Target, a DUF4188 domain-containing protein: MTEITEERVAAELEGDFVVFRIGMRVHRLWKVHKWFPIFRGMAKMLDELESDPDSGLLAYDTNLGIRNHEFVQYWESFEKLREYALDPEARHAPAMKWTNRIIEESDAVGIWHETYLVRGDEYETIYHNMPATGLGKAGTLHPATGLRKTATGRLGETGDTDGVASEHQ

Starting minibinder: DEFDLEEAAEELYERLIIALKNGNEKAVKKILKAIEKLLKAKGDPDYQALAEGIIEAAKEIARYQNQ

Co-folded model of the target and the binder:
């Protein structure tokens, strides 16, 4: 059962963290033997991380479509993400080498990732009429009242838009 | 030829994932037969194995979509 929080809430996570987005685009759907092993590798990575309470993975979302599939991951630190990425026993390093070969040998699939190192005071979130999503699964949800009503308030920026920014709040 | 297959593939894949998520076994069997027929008509010599690969992939995607 998906539980929806109807009010506006902001997620806050204590300390620095990392957002890791990893995804793929299926260019040729019928070439399932080329792209499906890559999808399975990404999904298996999540299964492994979910089963390990010491992995450093705080939460994740999946955004799965027909051609575009993305796994958005929230990590406690880049060091933990790096340890997993370099761990030969996790077996995703061989999967990355196979993935690169498949991409070089065919036009069936593309892959990408983005890594963002986020300082604890350099983000803001807002959720309205949403289930627990993204950082809202990793951190603590607070009502978006008072200083949390606006993006500048949630970022802690009080001097430049402090009550005088009437165009956009 | 190949672009026609990709357009049909996207539509059939979407319908297959929906049927799997709803547990509609009758629709799944019907869609699988349509996939096999299309691949056979396009001359794919391994059309049965390819169709089975497609349903395996759709099941995995549907599983993660339901999490």

All structures and outcomes here were computed predictions, not measurements.

## Candidate 1

With E6D/Y64N/Q67F, the binder was predicted to bind far less avidly. Binder E6, in helix 1, had packed against target R28, hydrogen-bonded to the L29 backbone and formed a salt bridge with R67. Binder Y64, in helix 3, had contacted target F39, A43, D47 and L64, while the terminal Q67 was peripheral. The variant could not be placed reliably, and no single substitution could be blamed.

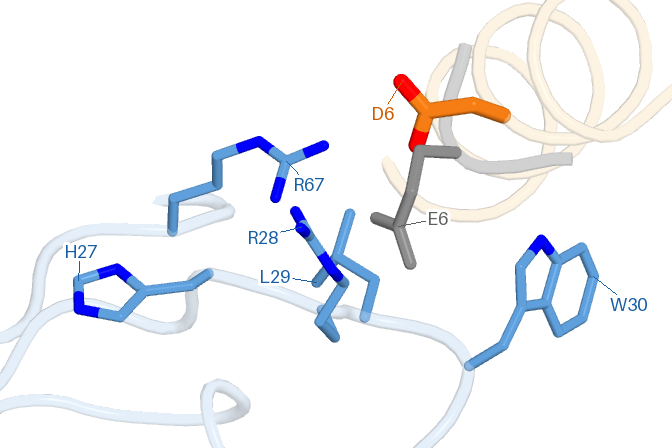
E6D, overlaid on the earlier pose near target R28, L29 and R67, with the old side chain gray, the new one orange and target residues blue. Here and below, any dashes link polar atoms that lie close in one sampled model; the text counts only contacts that most of the models share.

## Candidate 2

In the E2Y/L5G/A57R variant, the modelled hold on the target was far weaker, with no dependable pose. Binder E2 had made no lasting contact, but L5 had lain against target W30, and binder A57 against target W35 and F36. Helix-weakening glycine or bulky, charged arginine could each have been responsible.

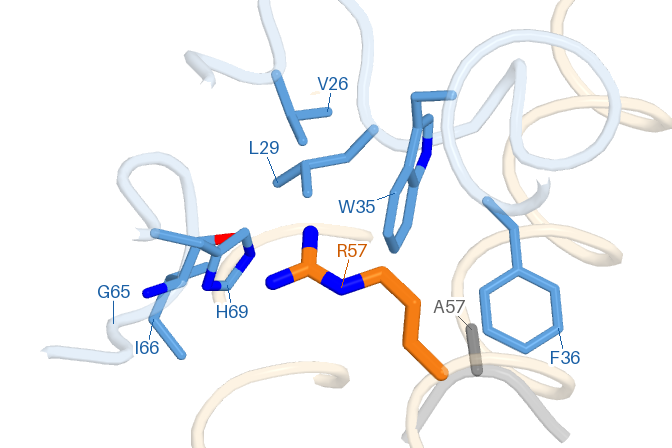
A57R, overlaid on the earlier pose near target L29, W35, F36 and I66.

## Candidate 3

D46E vs. the running best: far weaker predicted binding. This binder loop residue had no stable target contact, yet lengthening it by one methylene left the pose uncertain. The contacts did not explain why.

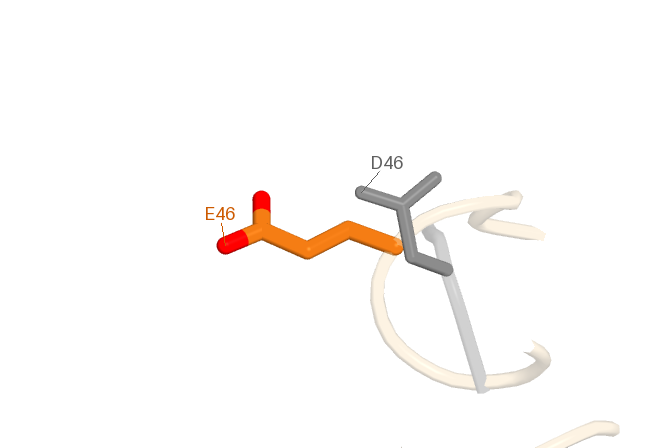
D46E, with no target residue near enough to draw.

## Candidate 4

Within the binder, E6M sharply decreased predicted affinity and left no convincing pose. Methionine has reach but no carboxylate, suggesting that glutamate's polar bonds to target R67 and the L29 backbone helped position helix 1.

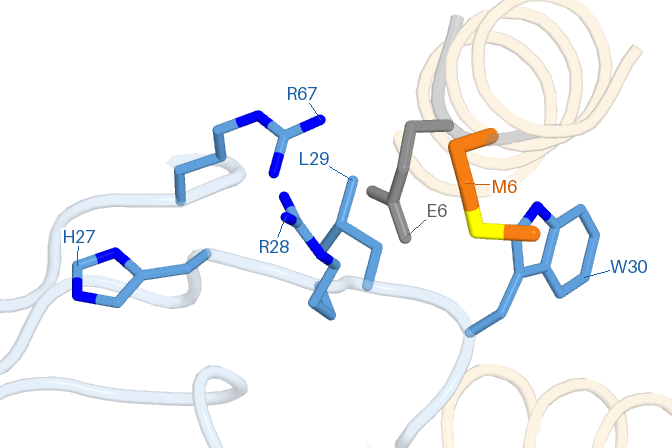
E6M, overlaid on the earlier pose near target R28, L29 and R67.

## Candidate 5

V28A: a better binder in the prediction. Neither valine nor alanine at this helix 2 position consistently touched the target, and binder Y13 lost its packing against target W35. The contacts offered no clear reason for the gain, though the helices may have settled differently. V28A was carried forward.

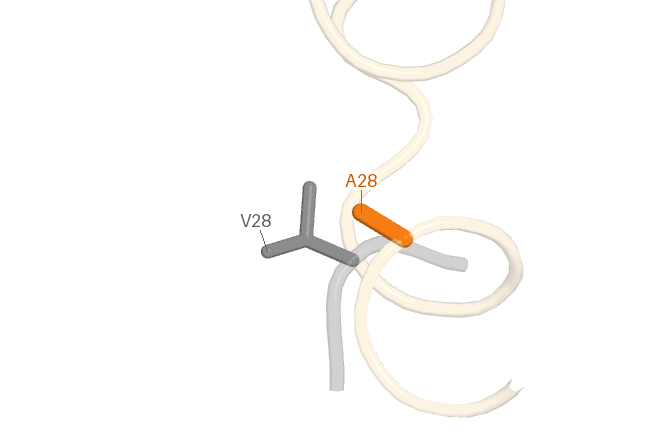
V28A, with no target residue in drawing range.

## Candidate 6

L50I was predicted to benefit binding relative to the running best. Both side chains, in helix 3, only grazed target W30, V32 and H33, leaving the gain unexplained by contacts. Isoleucine's different branching may have fitted better locally. The running best now carried V28A/L50I.

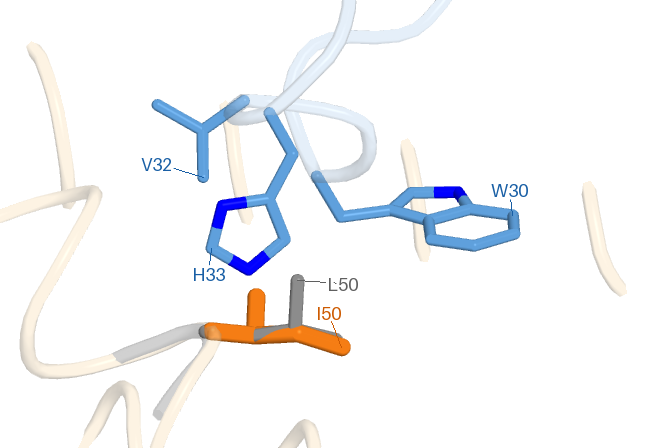
L50I beside target W30, V32 and H33.

## Candidate 7

With Y13L, the binder was expected to bind less avidly. The helix 1 tyrosine had rested on target L29 and I66, whereas leucine met L29 and W30. Binder E6 switched its salt bridge from target R67 to R28 and ceded its backbone hydrogen bond to binder E10. Removing the ring may have shifted the helix along the target's loops.

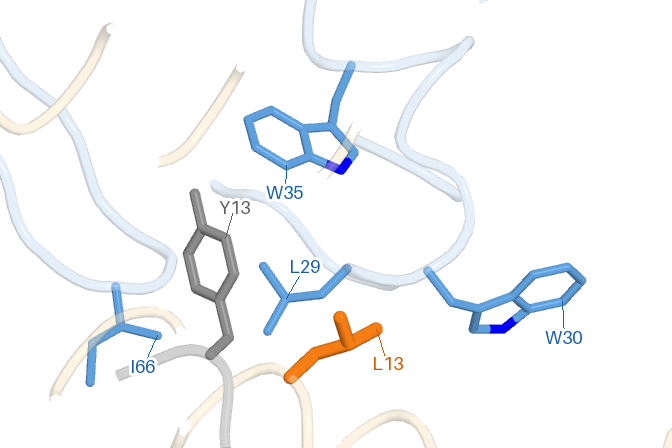
Y13L among target L29, W30, W35 and I66.

## Candidate 8

In the A57L variant, the computed hold was far weaker, and no trustworthy pose emerged. Alanine in helix 3 had fitted against target W35 and F36. Since leucine is also hydrophobic, size was the likely problem, consistent with the earlier candidate containing arginine here.

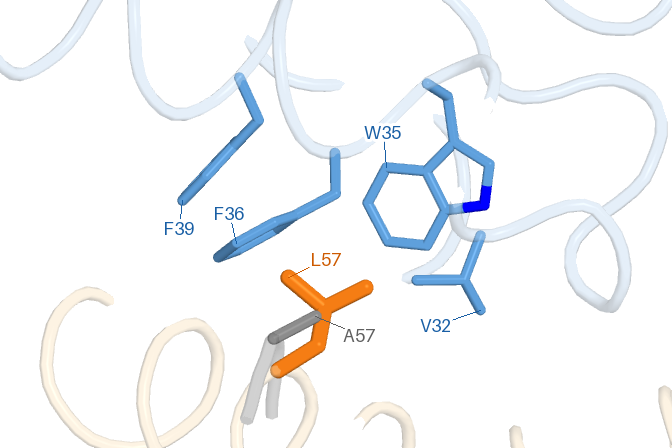
A57L near target V32, W35, F36 and F39.

## Candidate 9

D46E, now tried on the V28A/L50I running best: again far weaker in the prediction. The loop residue still made no lasting contact, but binder E6 lost its grip on target R28, L29 and R67, while binder I17, K21 and Y47 gained contacts. This suggested an indirect rearrangement whose cause was unclear.

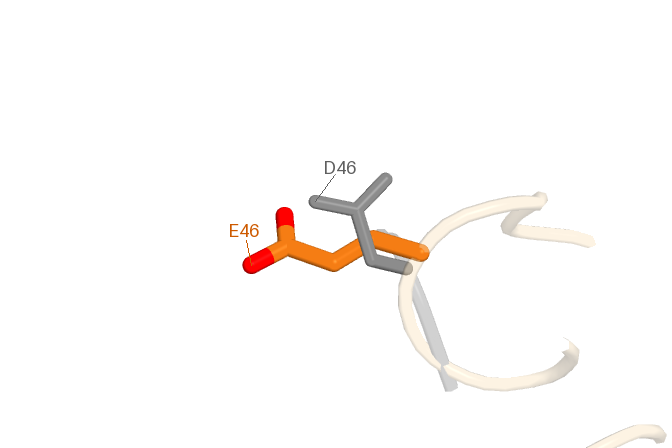
D46E, with no target residue close enough to show.

## Candidate 10

E14Q did not appreciably alter predicted affinity. Glutamine, similar in size to glutamate, kept this helix 1 position against target I66, so the charge appeared dispensable.

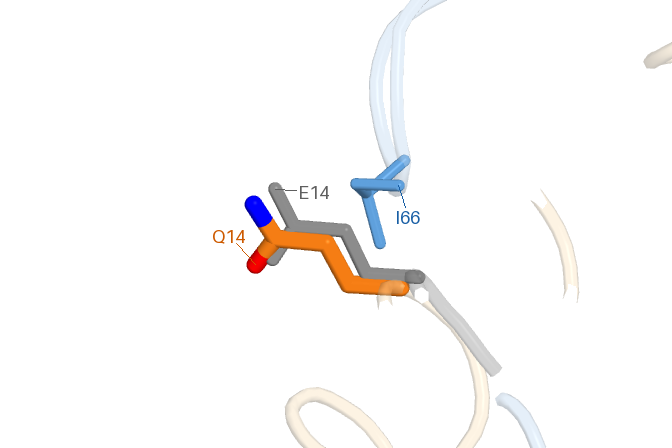
E14Q beside target I66.

## Candidate 11

E60Y: a worse binder as modelled. The helix 3 glutamate had touched target F36 and formed a salt bridge with R40. Tyrosine spread over target F36, F39, R40 and A43, but gave up that bridge, and binder Y64 lost contact with target F39. The two tyrosines, a helical turn apart, may have competed for one surface.

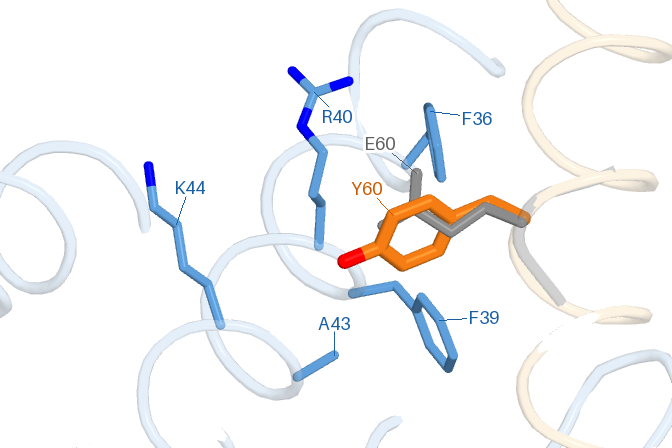
E60Y with target F36, F39, R40 and A43.

## Candidate 12

Q65N was predicted to be strongly detrimental relative to the running best. Glutamine, near the end of helix 3, had packed against target L64 and hydrogen-bonded to its backbone. Asparagine kept only the packing, probably being too short to bond to the strand. New packing elsewhere did not compensate.

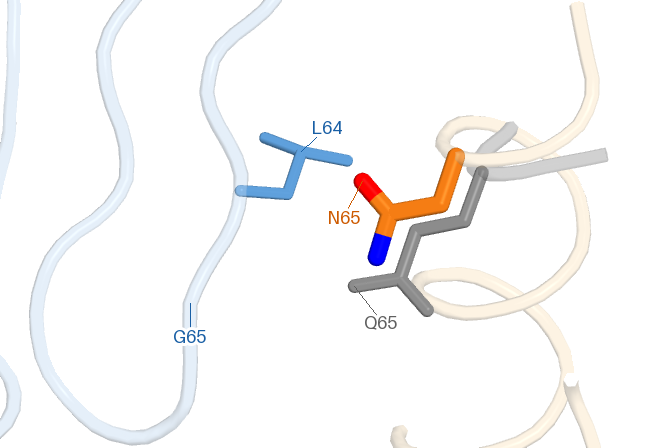
Q65N beside target L64 and G65.

## Candidate 13

With E2R/E6Y/I17V, the binder was predicted to bind less avidly. Binder Y6 lay against target W30, abandoning glutamate's bonds to L29 and R67. In the binder, R2 made no stable contact, V17 met target I66, and E56 lost its salt bridge to target R40. Losing binder E6 was a plausible cause, though not isolated here.

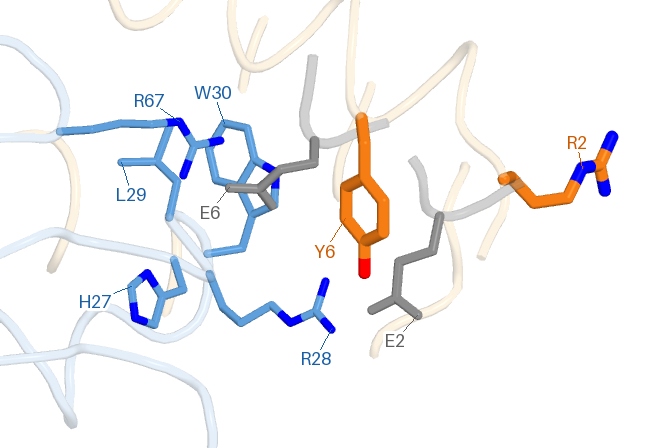
E6Y and E2R, with target R28, L29, W30 and R67.

## Candidate 14

In the E56K variant, the modelled hold was essentially unchanged. The helix 3 glutamate had packed against target F36 and paired with R40, while lysine merely brushed F36. That salt bridge apparently mattered little, perhaps because binder E60 also paired with target R40.

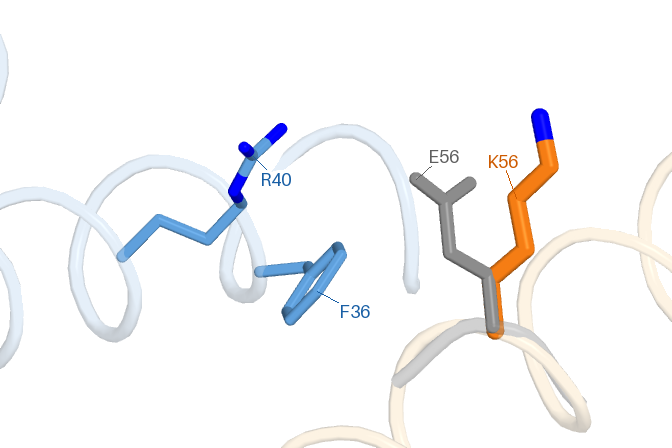
E56K beside target F36 and R40.

## Candidate 15

K42M/A49P/E60Y vs. the running best: far weaker computed binding. Binder M42 kept lysine's packing on target W30, and binder P49 lost alanine's faint touch on target H33. Binder Y60 spread as before, and its neighbour Y64 again lost target F39. Proline may also have distorted helix 3, but its effect was not separated out.

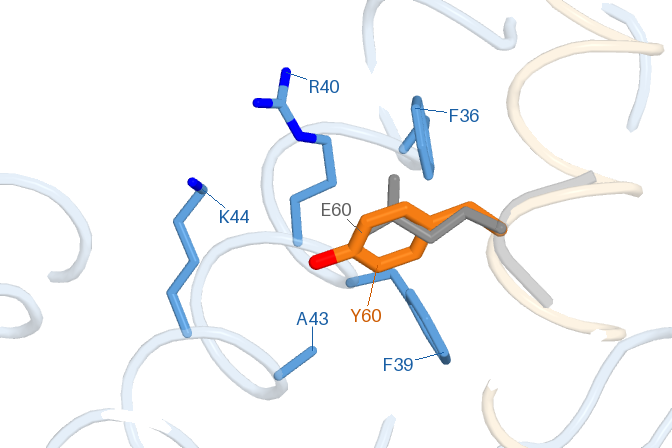
E60Y near target F36, F39, R40 and A43.

## Candidate 16

Q65L greatly decreased predicted affinity. Like asparagine, leucine packed against target L64 without bonding to its backbone; binder E6 also lost target R28 and L29. Together, the two substitutions suggested that this position needed both glutamine's length and its amide.

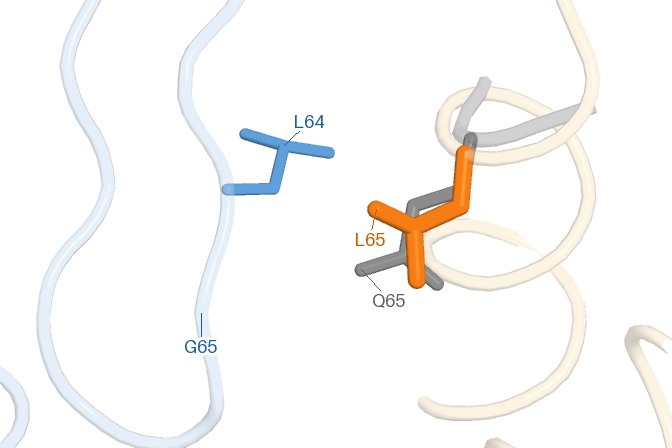
Q65L beside target L64 and G65.

## Candidate 17

Y13F: about the same predicted binding. Phenylalanine kept target L29 and exchanged I66 for W35. Given leucine's poorer result, the ring seemed to matter more than the hydroxyl. The running best remained V28A/L50I.

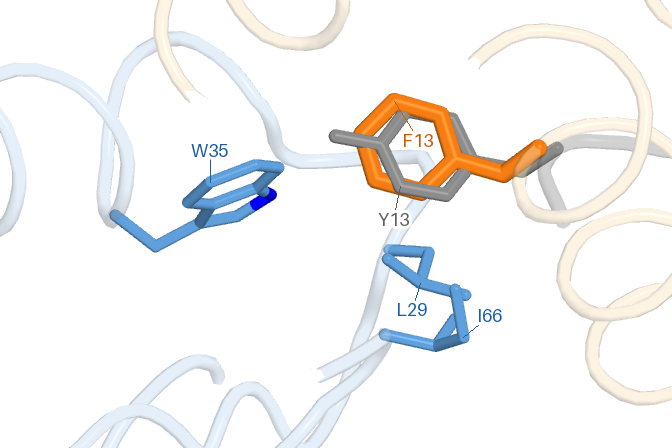
Y13F among target L29, W35 and I66.

## Candidate 18

D44E/E60Y/Y64L was predicted to benefit binding, and became the running best. Binder Y60 again covered target F36, F39, R40 and A43. The new leucine at 64 gave up tyrosine's contact with target A43 and hydrogen bond to D47, but kept target F39 and L64. This smaller neighbour may have made room for binder Y60. In the binder's loop, E44 grazed target W30, where aspartate had made no steady contact. Neither D44E nor Y64L was tested alone, so the credit belonged to the combination.

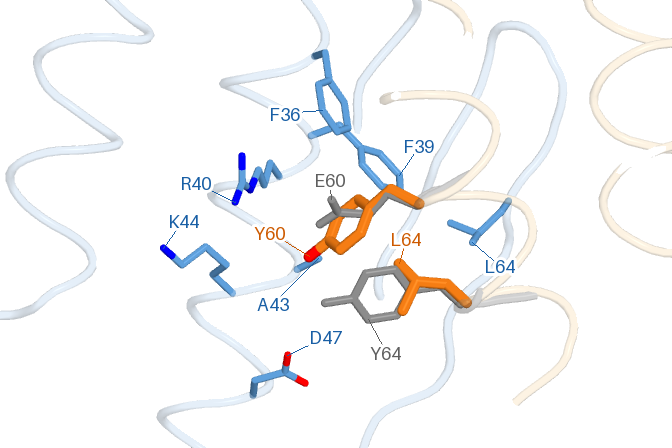
E60Y and Y64L with target F36, F39, R40, A43, D47 and L64.

## Overall best design

The best design carried V28A/D44E/L50I/E60Y/Y64L and was predicted to bind far better than the start, with a confidently modelled interface.

Final sequence: DEFDLEEAAEELYERLIIALKNGNEKAAKKILKAIEKLLKAKGEPDYQAIAEGIIEAAKYIARLQNQ

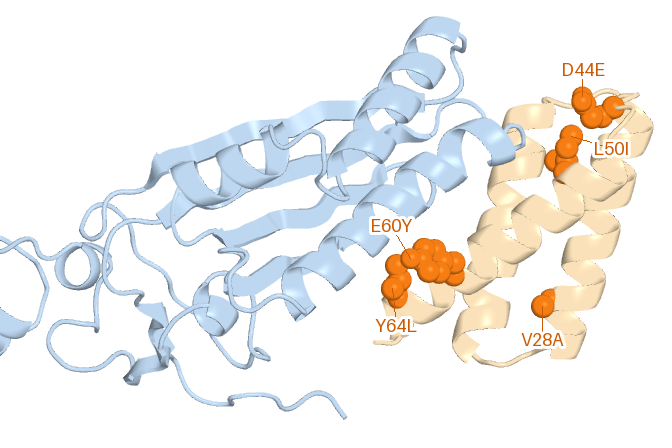
The final complex, with the target pale blue, the binder pale orange and side chains differing from the start as orange spheres.

## What the predictions favored

On binder helix 1, the predictions favored glutamate at 6, bonded to target R67 and the L29 backbone, and an aromatic ring at 13. Binder E10 also paired with target R67 but was never varied.

On helix 3, they favored a small alanine at 57 against target W35 and F36, and glutamine at 65 to reach the target L64 backbone. Tyrosine at 60 was favored only alongside Y64L and D44E. Binder L39, I50, I54 and I61 supplied hydrophobic packing against target W30, V32, W35 and F39. Away from the interface, alanine was preferred to valine at 28.

Negative charge at binder 14 or 56 appeared optional. The changes to avoid were replacing binder E6 or Q65, enlarging A57, removing the ring at 13, pairing tyrosines at 60 and 64, and the seemingly conservative D46E.